# Computed binder mutants against a lytic transglycosylase domain-containing protein

The target was a lytic transglycosylase domain-containing protein from Burkholderiaceae.

Target sequence: MNRSVLVDRFLATVILSLMPIAGGAVSTEVPRTPDFAHCYSSAAQYHGVNEVVLRAIAIRESTENPSAVNINSNGSKDVGVMQINSINLEELGIYGISEKHLWDACNNIYVGAWILRKHIDHSGNTWKAVGRYKSKTPSIRDEYAKEIESIVNVLIVTK

Starting binder sequence: DLDELVDEAVRIFAQLYLEVKDSLSDEEASALIDDFAKFVQAMKDGNSDFDLESWTESDNPASAKVFKKLFKRLKSRGGSSLFDDDDD

A model of the two together, with the target as the first chain:
């Protein structure tokens, strides 16, 4: 994926997420329903990935929790709805995106879609690319892909 | 809000399904998903009270276990008056 396309996509992501909700820092009640469900469709359209797969990944990774964080054994951490690994922060920083932006659910989903698109560009639009979201290791990759496919089936049959 | 409740149920079920799927045959796993789809449809169809016992008393043991866990997690997340008990 060339740099000019990535810059345009990530600038749009940051602007979109900042414009609708100027500051979620106000001491408001914790919402019972995530108000970011619309971001799966827009991120999927923007990055050319499947919307239902994005949501399935979000459910698998964090149960759609924007505040989720997990520390990996190598010291990196996974942040937010899509569990964006901190190893991506160096590349994201080139585009002005830092860790603080990943706590916003919509920014997080757009970055997750970007990561999925990179795997699709590498491996084709297949379940293998979905599995690579988790790991390049074939056994882990393939098990993850089966897990995501299962969640996709749940999402489809409960529509 | 019904859409919110359905979304929360789907999120919780997906996690519970992943926890149990390796212990289920393909037929058992398919039946479990089918039972959950019926439950979601029942939620969408009515304003009637959920008869939680009917779903946790399913003839399918995997479904009964999963619905028990699902309702427990929905109760704790929602703080709903439907599930409120006097703890004292």
């Amino acid at each position: 994926m060339n740099r000019s396309v990535l810059v345009d996509r990530f600038l749009a992501t940051v602007i979109l997420s900042l414009m609708p909700i100027a500051g979620g820092a106000v001491s408001t009640e914790v919402p019972r329903t995530p108000d970011f469900a619309h971001c799966y469709s827009s991120a999927a359209q923007y990055h050319g990935v499947n919307e239902v797969v994005l949501r399935a990944i979000a459910i698998r990774e964090s149960t759609e929790n924007p505040s989720a964080v997990n520390i990996n054994s190598n010291g990196s951490k996974d942040v937010g709805v899509m569990q964006i690994n901190s190893i991506n922060l160096e590349e994201l920083g080139i585009y002005g995106i830092s860790e603080k932006h990943l706590w916003d659910a919509c920014n997080n989903i757009y970055v997750g879609a970007w990561i999925l698109r990179k795997h699709i560009d590498h491996s084709g639009n297949t379940w293998k690319a979905v599995g690579r979201y988790k790991s390049k290791t074939p056994s882990i990759r393939d098990e993850y892909a089966k897990e995501i496919e299962s969640i996709v089936n749940v999402l489809i049959v409960t529509k | 809000d019904l859409d919110e409740l359905v979304d929360e149920a789907v999120r919780i079920f997906a996690q519970l399904y992943l926890e149990v799927k390796d212990s289920l045959s393909d037929e058992e796993a398919s039946a479990l998903i089918d039972d959950f789809a019926k439950f979601v449809q029942a939620m969408k169809d009515g304003n009637s009270d959920f008869d939680l016992e009917s779903w946790t008393e399913s003839d399918n043991p995997a479904s009964a276990k999963v619905f028990k866990k699902l309702f427990k997690r929905l109760k704790s997340r929602g703080g709903s008056s439907l599930f409120d008990d006097d703890d004292d």

All structures and binding effects described here were computed, not measured, and any of them could be wrong.

## The V154 to V157 stretch and the E64 loop

The first mutant carried two replacements, D1->S and I33->L. Binder D1, in the loop before helix 1, had no steady contact with the target. Binder I33, on helix 2, packed against target V157. The mutant was far superior by the score and became the incumbent. S1 still touched nothing steadily, while L33 now packed on target V154, and binder Y17 gained contact with the same valine as the pose shifted. The differently branched leucine may have suited this nonpolar patch better, though the two replacements were not separated.

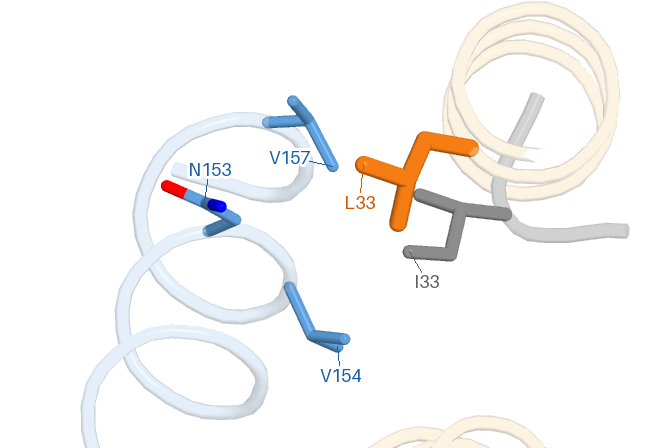
Close-up of I33->L in the binder, with target residues N153, V154 and V157. Here and below, any dashes link polar atoms that lie close in one sampled model; only those that persist from model to model count as bonds in the text.

The next mutant combined R11->H with L33->I. Binder R11, on helix 1, made a salt bridge with target E64 and packed on T63 and E64, although it also sat near the like-charged target R55. Binder L33 packed on target V154. Predicted binding was sharply reduced, and the incumbent was kept. Neither new residue could be placed reliably against the target. Histidine is shorter than arginine and often uncharged, so a weaker pairing with E64 is a plausible cause, but the return to isoleucine at 33 could also have contributed.

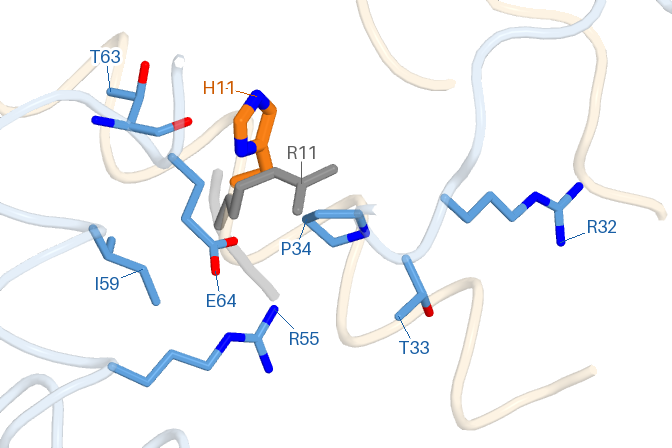
Close-up of R11->H in the binder, with target residues R32, T33, P34, R55, I59, T63 and E64.

A single replacement followed on helix 2, A37->G. Binder A37 packed its small methyl side chain on target V157. The mutant scored above the incumbent and replaced it. G37 made only faint contact with V157, but the pose shifted and binder L33 gained packing on target N153. Removing the methyl group may have let the helix settle more favorably, so a lost contact at one position need not mean a poorer predicted interface.

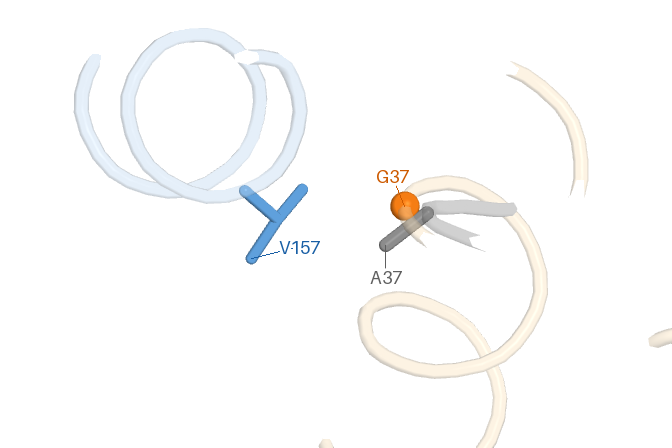
Close-up of A37->G in the binder, with target residue V157.

The same position was then given a large aromatic side chain, G37->Y. The incumbent's G37 had only grazed target V157. The mutant was a far poorer predicted binder and was not carried forward. Y37 did pack on V157, but binder L33 lost its contact with target N153. The likely problem was bulk: a tyrosine needs space that glycine leaves empty, and its extra contact did not compensate.

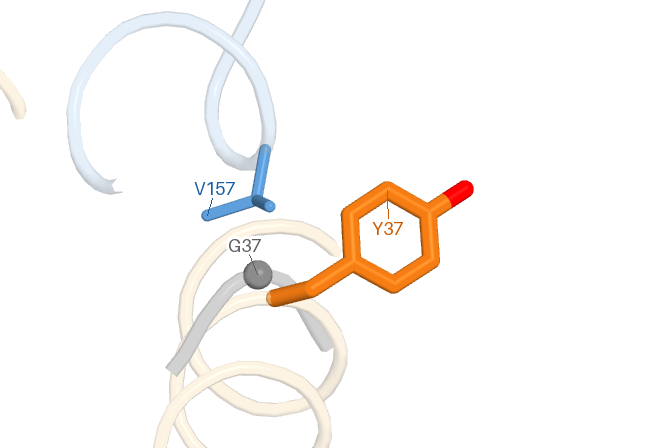
Close-up of G37->Y in the binder, with target residue V157.

## Helix 1 along R55, E147 and S150

Three helix 1 replacements came together: D7->L, L18->A and K21->R. Binder D7 formed a salt bridge with target R55, L18 packed on target E147 and I151, and K21 packed on target S150. The combination was predicted to be very harmful, and the incumbent stayed in place. No dependable placement emerged for any of the three new residues. Leucine cannot pair with the positive charge of R55, and alanine offers less nonpolar surface than leucine; either loss might have mattered, and the mutant could not tell them apart.

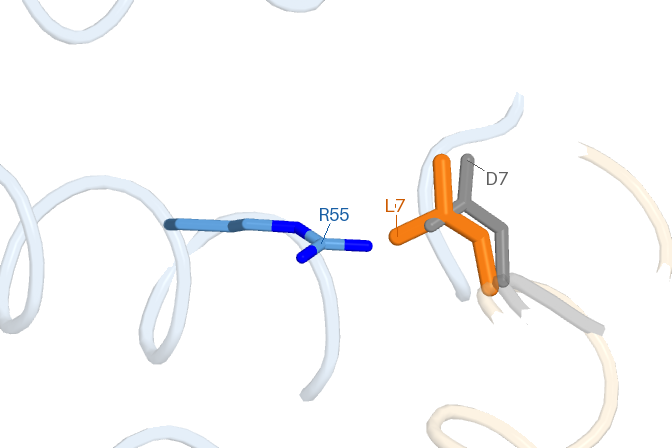
Close-up of D7->L in the binder, laid onto the earlier design's pose, with target residue R55.

Position 37 was changed again, this time by G37->W. As before, the incumbent's glycine had little contact with target V157. The mutant scored far below the incumbent and was set aside. This was despite several new contacts: W37 packed on V157 and hydrogen-bonded to its backbone, binder R11 packed on target I59, and binder Q15 hydrogen-bonded to the I59 backbone. Binder L33 lost N153. The contacts alone do not account for so large a drop, but the size of tryptophan is a reasonable suspect.

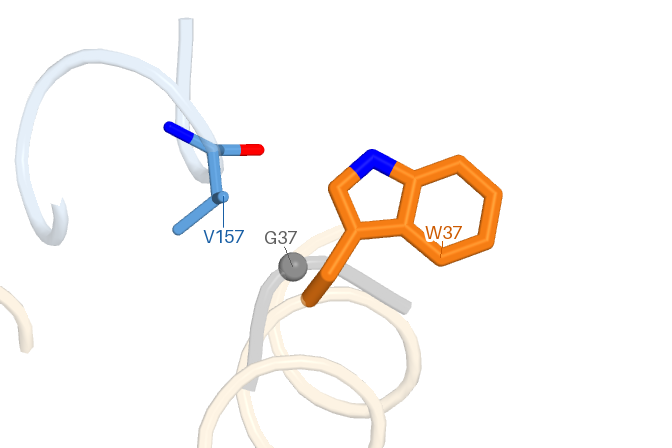
Close-up of G37->W in the binder, with target residue V157.

Another mutant paired Y17->M on helix 1 with K44->I on helix 2. Binder Y17 packed on target S150 and V154, while binder K44 hydrogen-bonded to the backbone of target T158. By the score the mutant was far inferior, so the incumbent remained. M17 kept only a slight contact with V154, and I44 had no steady contact. In the shifted pose, binder K21 exchanged its packing on S150 for a salt bridge with target E143. Isoleucine's side chain cannot hydrogen-bond, and methionine lacks tyrosine's aromatic ring, but the share of each replacement is unknown.

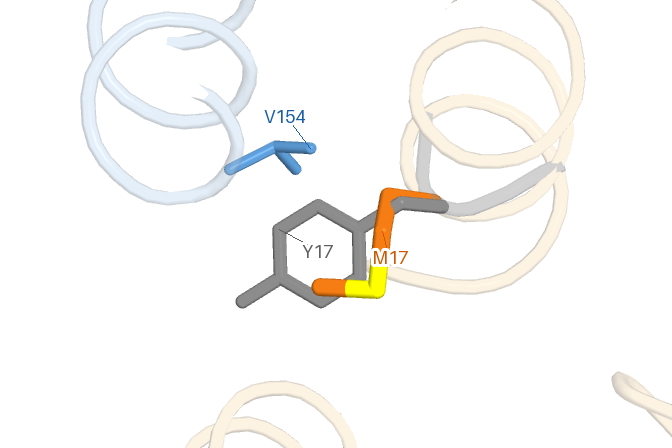
Close-up of Y17->M in the binder, with the old binder laid onto the new pose and target residue V154.

## Position 11 and its helix 1 neighbors

The next mutant isolated position 11 with R11->F. Binder R11 again supplied the salt bridge to target E64 and packing on T63 and E64, close to target R55. The replacement was predicted to be strongly harmful and was rejected. F11 had no trustworthy placement. Phenylalanine can neither pair with the charge of E64 nor hydrogen-bond to it through its side chain, which probably made it a poor match for this polar, charged spot.

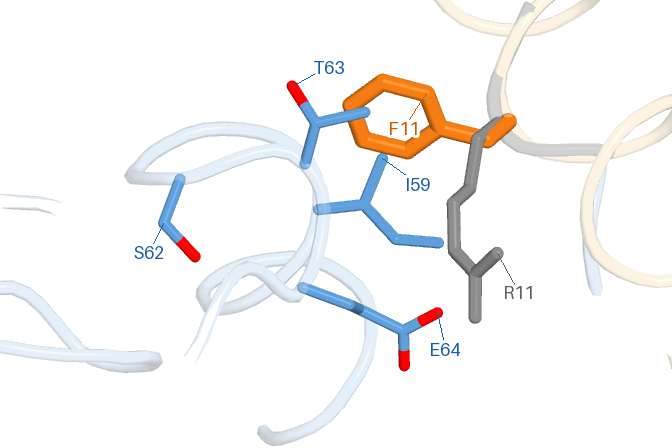
Close-up of R11->F in the binder, laid onto the earlier design's pose, with target residues I59, S62, T63 and E64.

Three neighboring changes were then made at once: V10->I, R11->N and Q15->M. Binder V10 packed on target T158, R11 bridged to target E64, and Q15 had only a faint contact with target T63. Predicted binding was improved, and this mutant became the incumbent. I10 still packed on T158. N11 hydrogen-bonded to E64 and packed on I59, T63 and E64, while M15 packed on target R60. Binder L33 lost N153, so that contact was not essential to a good score. The larger nonpolar surfaces of I10 and M15 may have helped, but no single replacement can be credited.

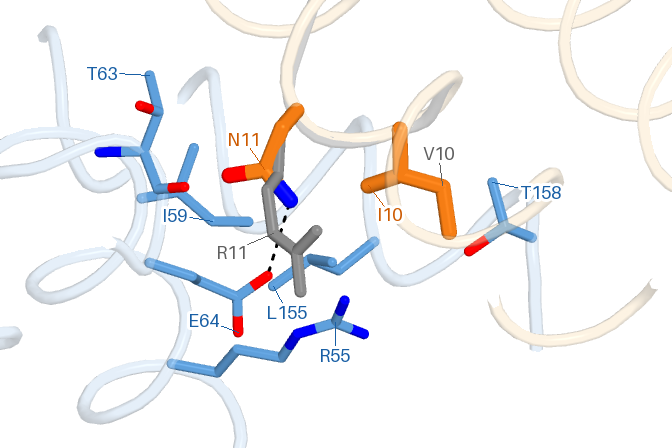
Close-up of R11->N and V10->I in the binder, with the old binder laid onto the new pose and target residues R55, I59, T63, E64, L155 and T158.

## The R32 and T33 loop beside E64

At the start of helix 1, E4->A was combined with S30->K on helix 2. Binder E4 made only marginal contact with target R32 and T33, and binder S30 had no steady contact. Predicted binding was essentially unchanged, and the incumbent was kept. Neither A4 nor K30 made a steady contact, and binder D7 no longer packed on T33. With so little contact at either position beforehand, there was probably not much to lose.

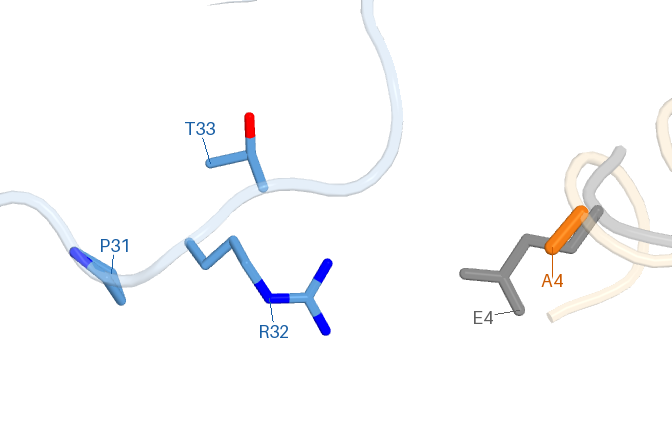
Close-up of E4->A in the binder, with target residues P31, R32 and T33.

The next mutant joined D3->A to N11->R. Binder D3 only grazed target T33, whereas N11 hydrogen-bonded to target E64 and packed on I59, T63 and E64. The two replacements were predicted to be harmless together, with no gain to carry forward. A3 had no steady contact. R11 packed on E64 and restored the salt bridge, but again lay near the like charge of R55, and D7 lost T33 as the pose shifted. Attraction to E64 and repulsion from R55 may roughly have offset each other.

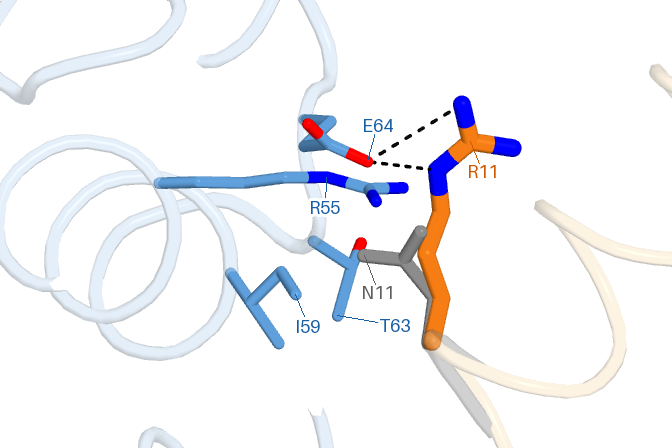
Close-up of N11->R in the binder, with target residues R55, I59, T63 and E64.

N11->R appeared again, now with S23->D and K44->R. N11 had the same contacts with target I59, T63 and E64; binder S23 touched nothing steadily; K44 hydrogen-bonded to the backbone of target T158. The mutant scored about level with the incumbent, which was retained. R11 bridged to E64, packed on T63 and E64, and hydrogen-bonded to the T63 backbone. D23 remained without steady contact, and R44 kept the bond to T158, as expected of another long, positively charged side chain. In the shifted pose, binder E4 hydrogen-bonded to the backbone of target T33, while D7 lost its packing there.

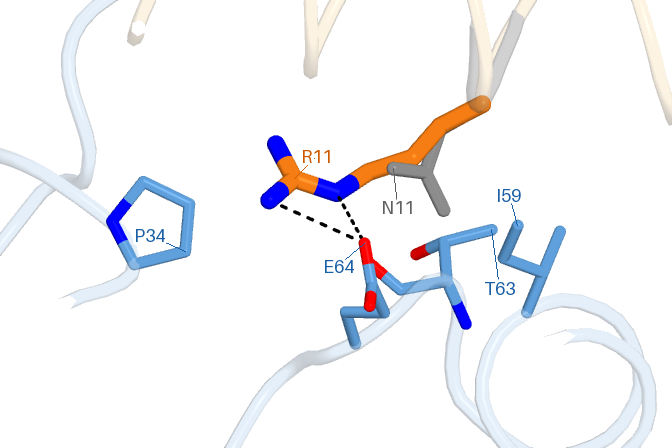
Close-up of N11->R in the binder, with the old binder laid onto the new pose and target residues P34, I59, T63 and E64.

A further mutant set N11->R beside W55->Y on helix 3 and D85->N on helix 5. N11 held its place against target I59, T63 and E64, while binder W55 and D85 had no steady target contacts. By the score it was neither superior nor inferior in any meaningful way, and the incumbent stayed. R11 packed on and bridged to E64 near R55; Y55 and N85 remained away from the target. D7 again lost T33 in a shifted pose. The unchanged result fits two remote replacements and a polar exchange that preserved a link to E64.

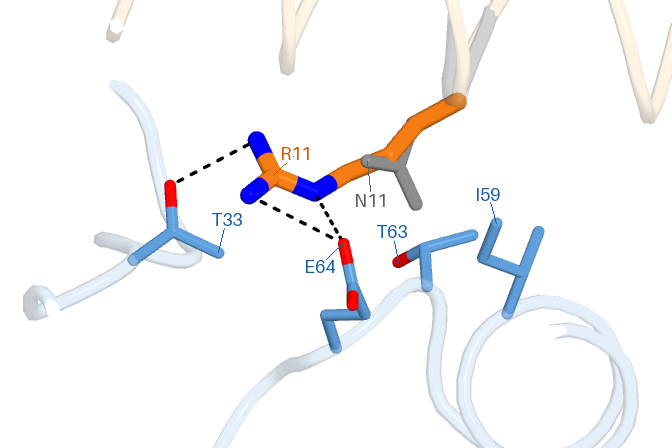
Close-up of N11->R in the binder, with the old binder laid onto the new pose and target residues T33, I59, T63 and E64.

E4->A and N11->R were also tested together. Binder E4 had its marginal contact with target R32 and T33, and N11 its hydrogen bond to E64 and packing on I59, T63 and E64. Predicted binding was again about the same, so the incumbent was not replaced. A4 made no steady contact, while R11 packed on E64 and formed the salt bridge close to R55. The pose shifted and D7 lost T33. Arginine's pairing with E64 probably made up for the lost asparagine contacts.

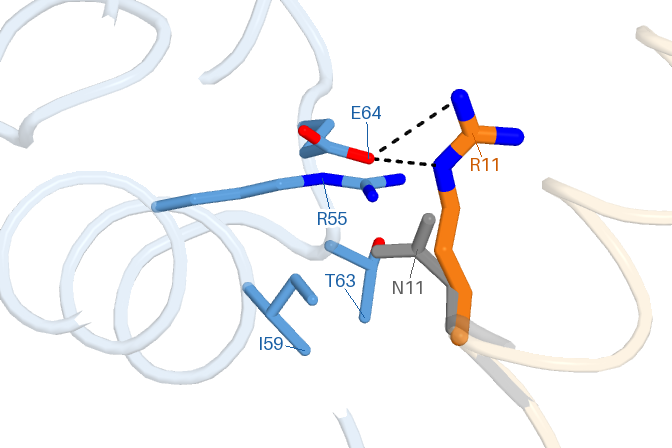
Close-up of N11->R in the binder, with target residues R55, I59, T63 and E64.

Another helix 1 mutant combined D7->A, N11->R and F13->W. Binder D7 packed on target T33 and bridged to R55, N11 contacted I59, T63 and E64, and F13 packed on target V154. The mutant was a far poorer predicted binder, and the incumbent was kept. None of the three new residues had a reliable placement. Since N11->R had been harmless in other combinations, suspicion falls more on losing the negative charge facing R55, on the bulkier tryptophan at 13, or on both.

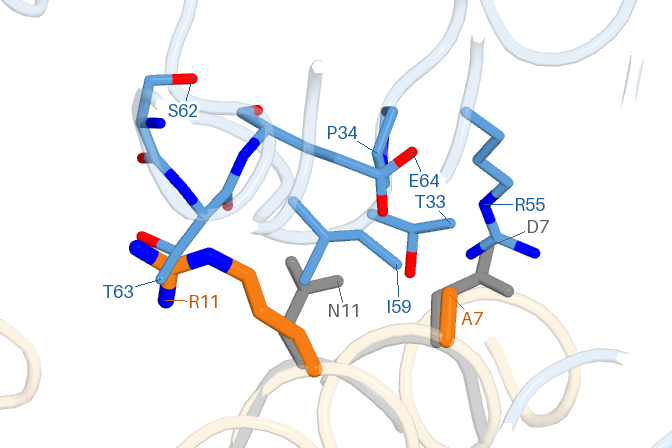
Close-up of N11->R and D7->A in the binder, laid onto the earlier design's pose, with target residues T33, P34, R55, I59, S62, T63 and E64.

## The overall best design

The best-scoring design was the one that introduced I10, N11 and M15, built on S1, L33 and G37. It was far superior to the starting binder by the score, and its interface was predicted with confidence.

Final binder sequence: SLDELVDEAINIFAMLYLEVKDSLSDEEASALLDDFGKFVQAMKDGNSDFDLESWTESDNPASAKVFKKLFKRLKSRGGSSLFDDDDD

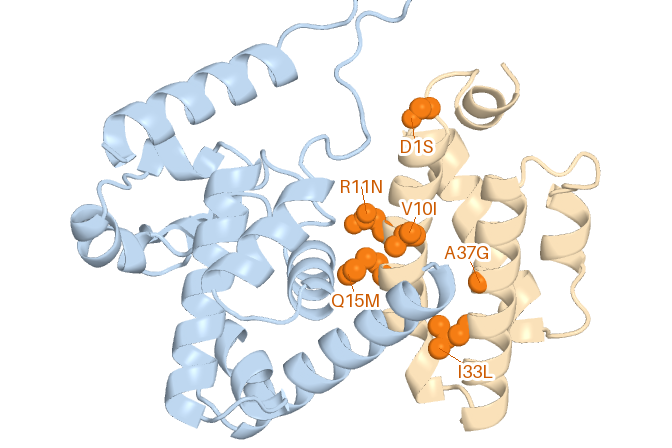
The whole final complex, with the target pale blue, the binder pale orange and the side chains that differ from the start shown as orange spheres.

## What this target wants from a binder

The predictions favor a helix 1 that meets the target's charges with suitable partners. Position 7 appears to need an acid facing R55: both mutants that lost it fared far worse, though other replacements accompanied each loss. Position 11 needs a polar side chain that can reach E64. Arginine and asparagine scored alike in several backgrounds, phenylalanine alone was strongly harmful, and histidine failed alongside another change.

Nonpolar and aromatic side chains suit the patch around V154, I151 and T158. F13, Y17, L18, L33 and F36 carry much of it, with I10 and V40 on T158. Leucine at 33 arrived with a large gain, and its reversal came with a large loss, but both results were bundled. Changes at 13, 17 and 18 likewise appeared only in harmful combinations. F36 and V40 were never varied, so their importance is inferred from contacts alone. M15, on R60, arrived with an improvement that cannot be assigned to it alone.

Position 37 gives the clearest lesson about size: glycine scored above alanine, and tyrosine and tryptophan were far worse even though they touched V157 more. At position 44, a long, positively charged side chain that can hydrogen-bond to the T158 backbone is the safer choice, since arginine was tolerated there in combination.

The predictions advise against bulk at 37, phenylalanine at 11 and giving up the acid at 7. Positions 3 and 4 appear more forgiving, as alanine there left the score about the same. More contacts did not always mean a better predicted binder; the fit of the whole helix pair mattered too.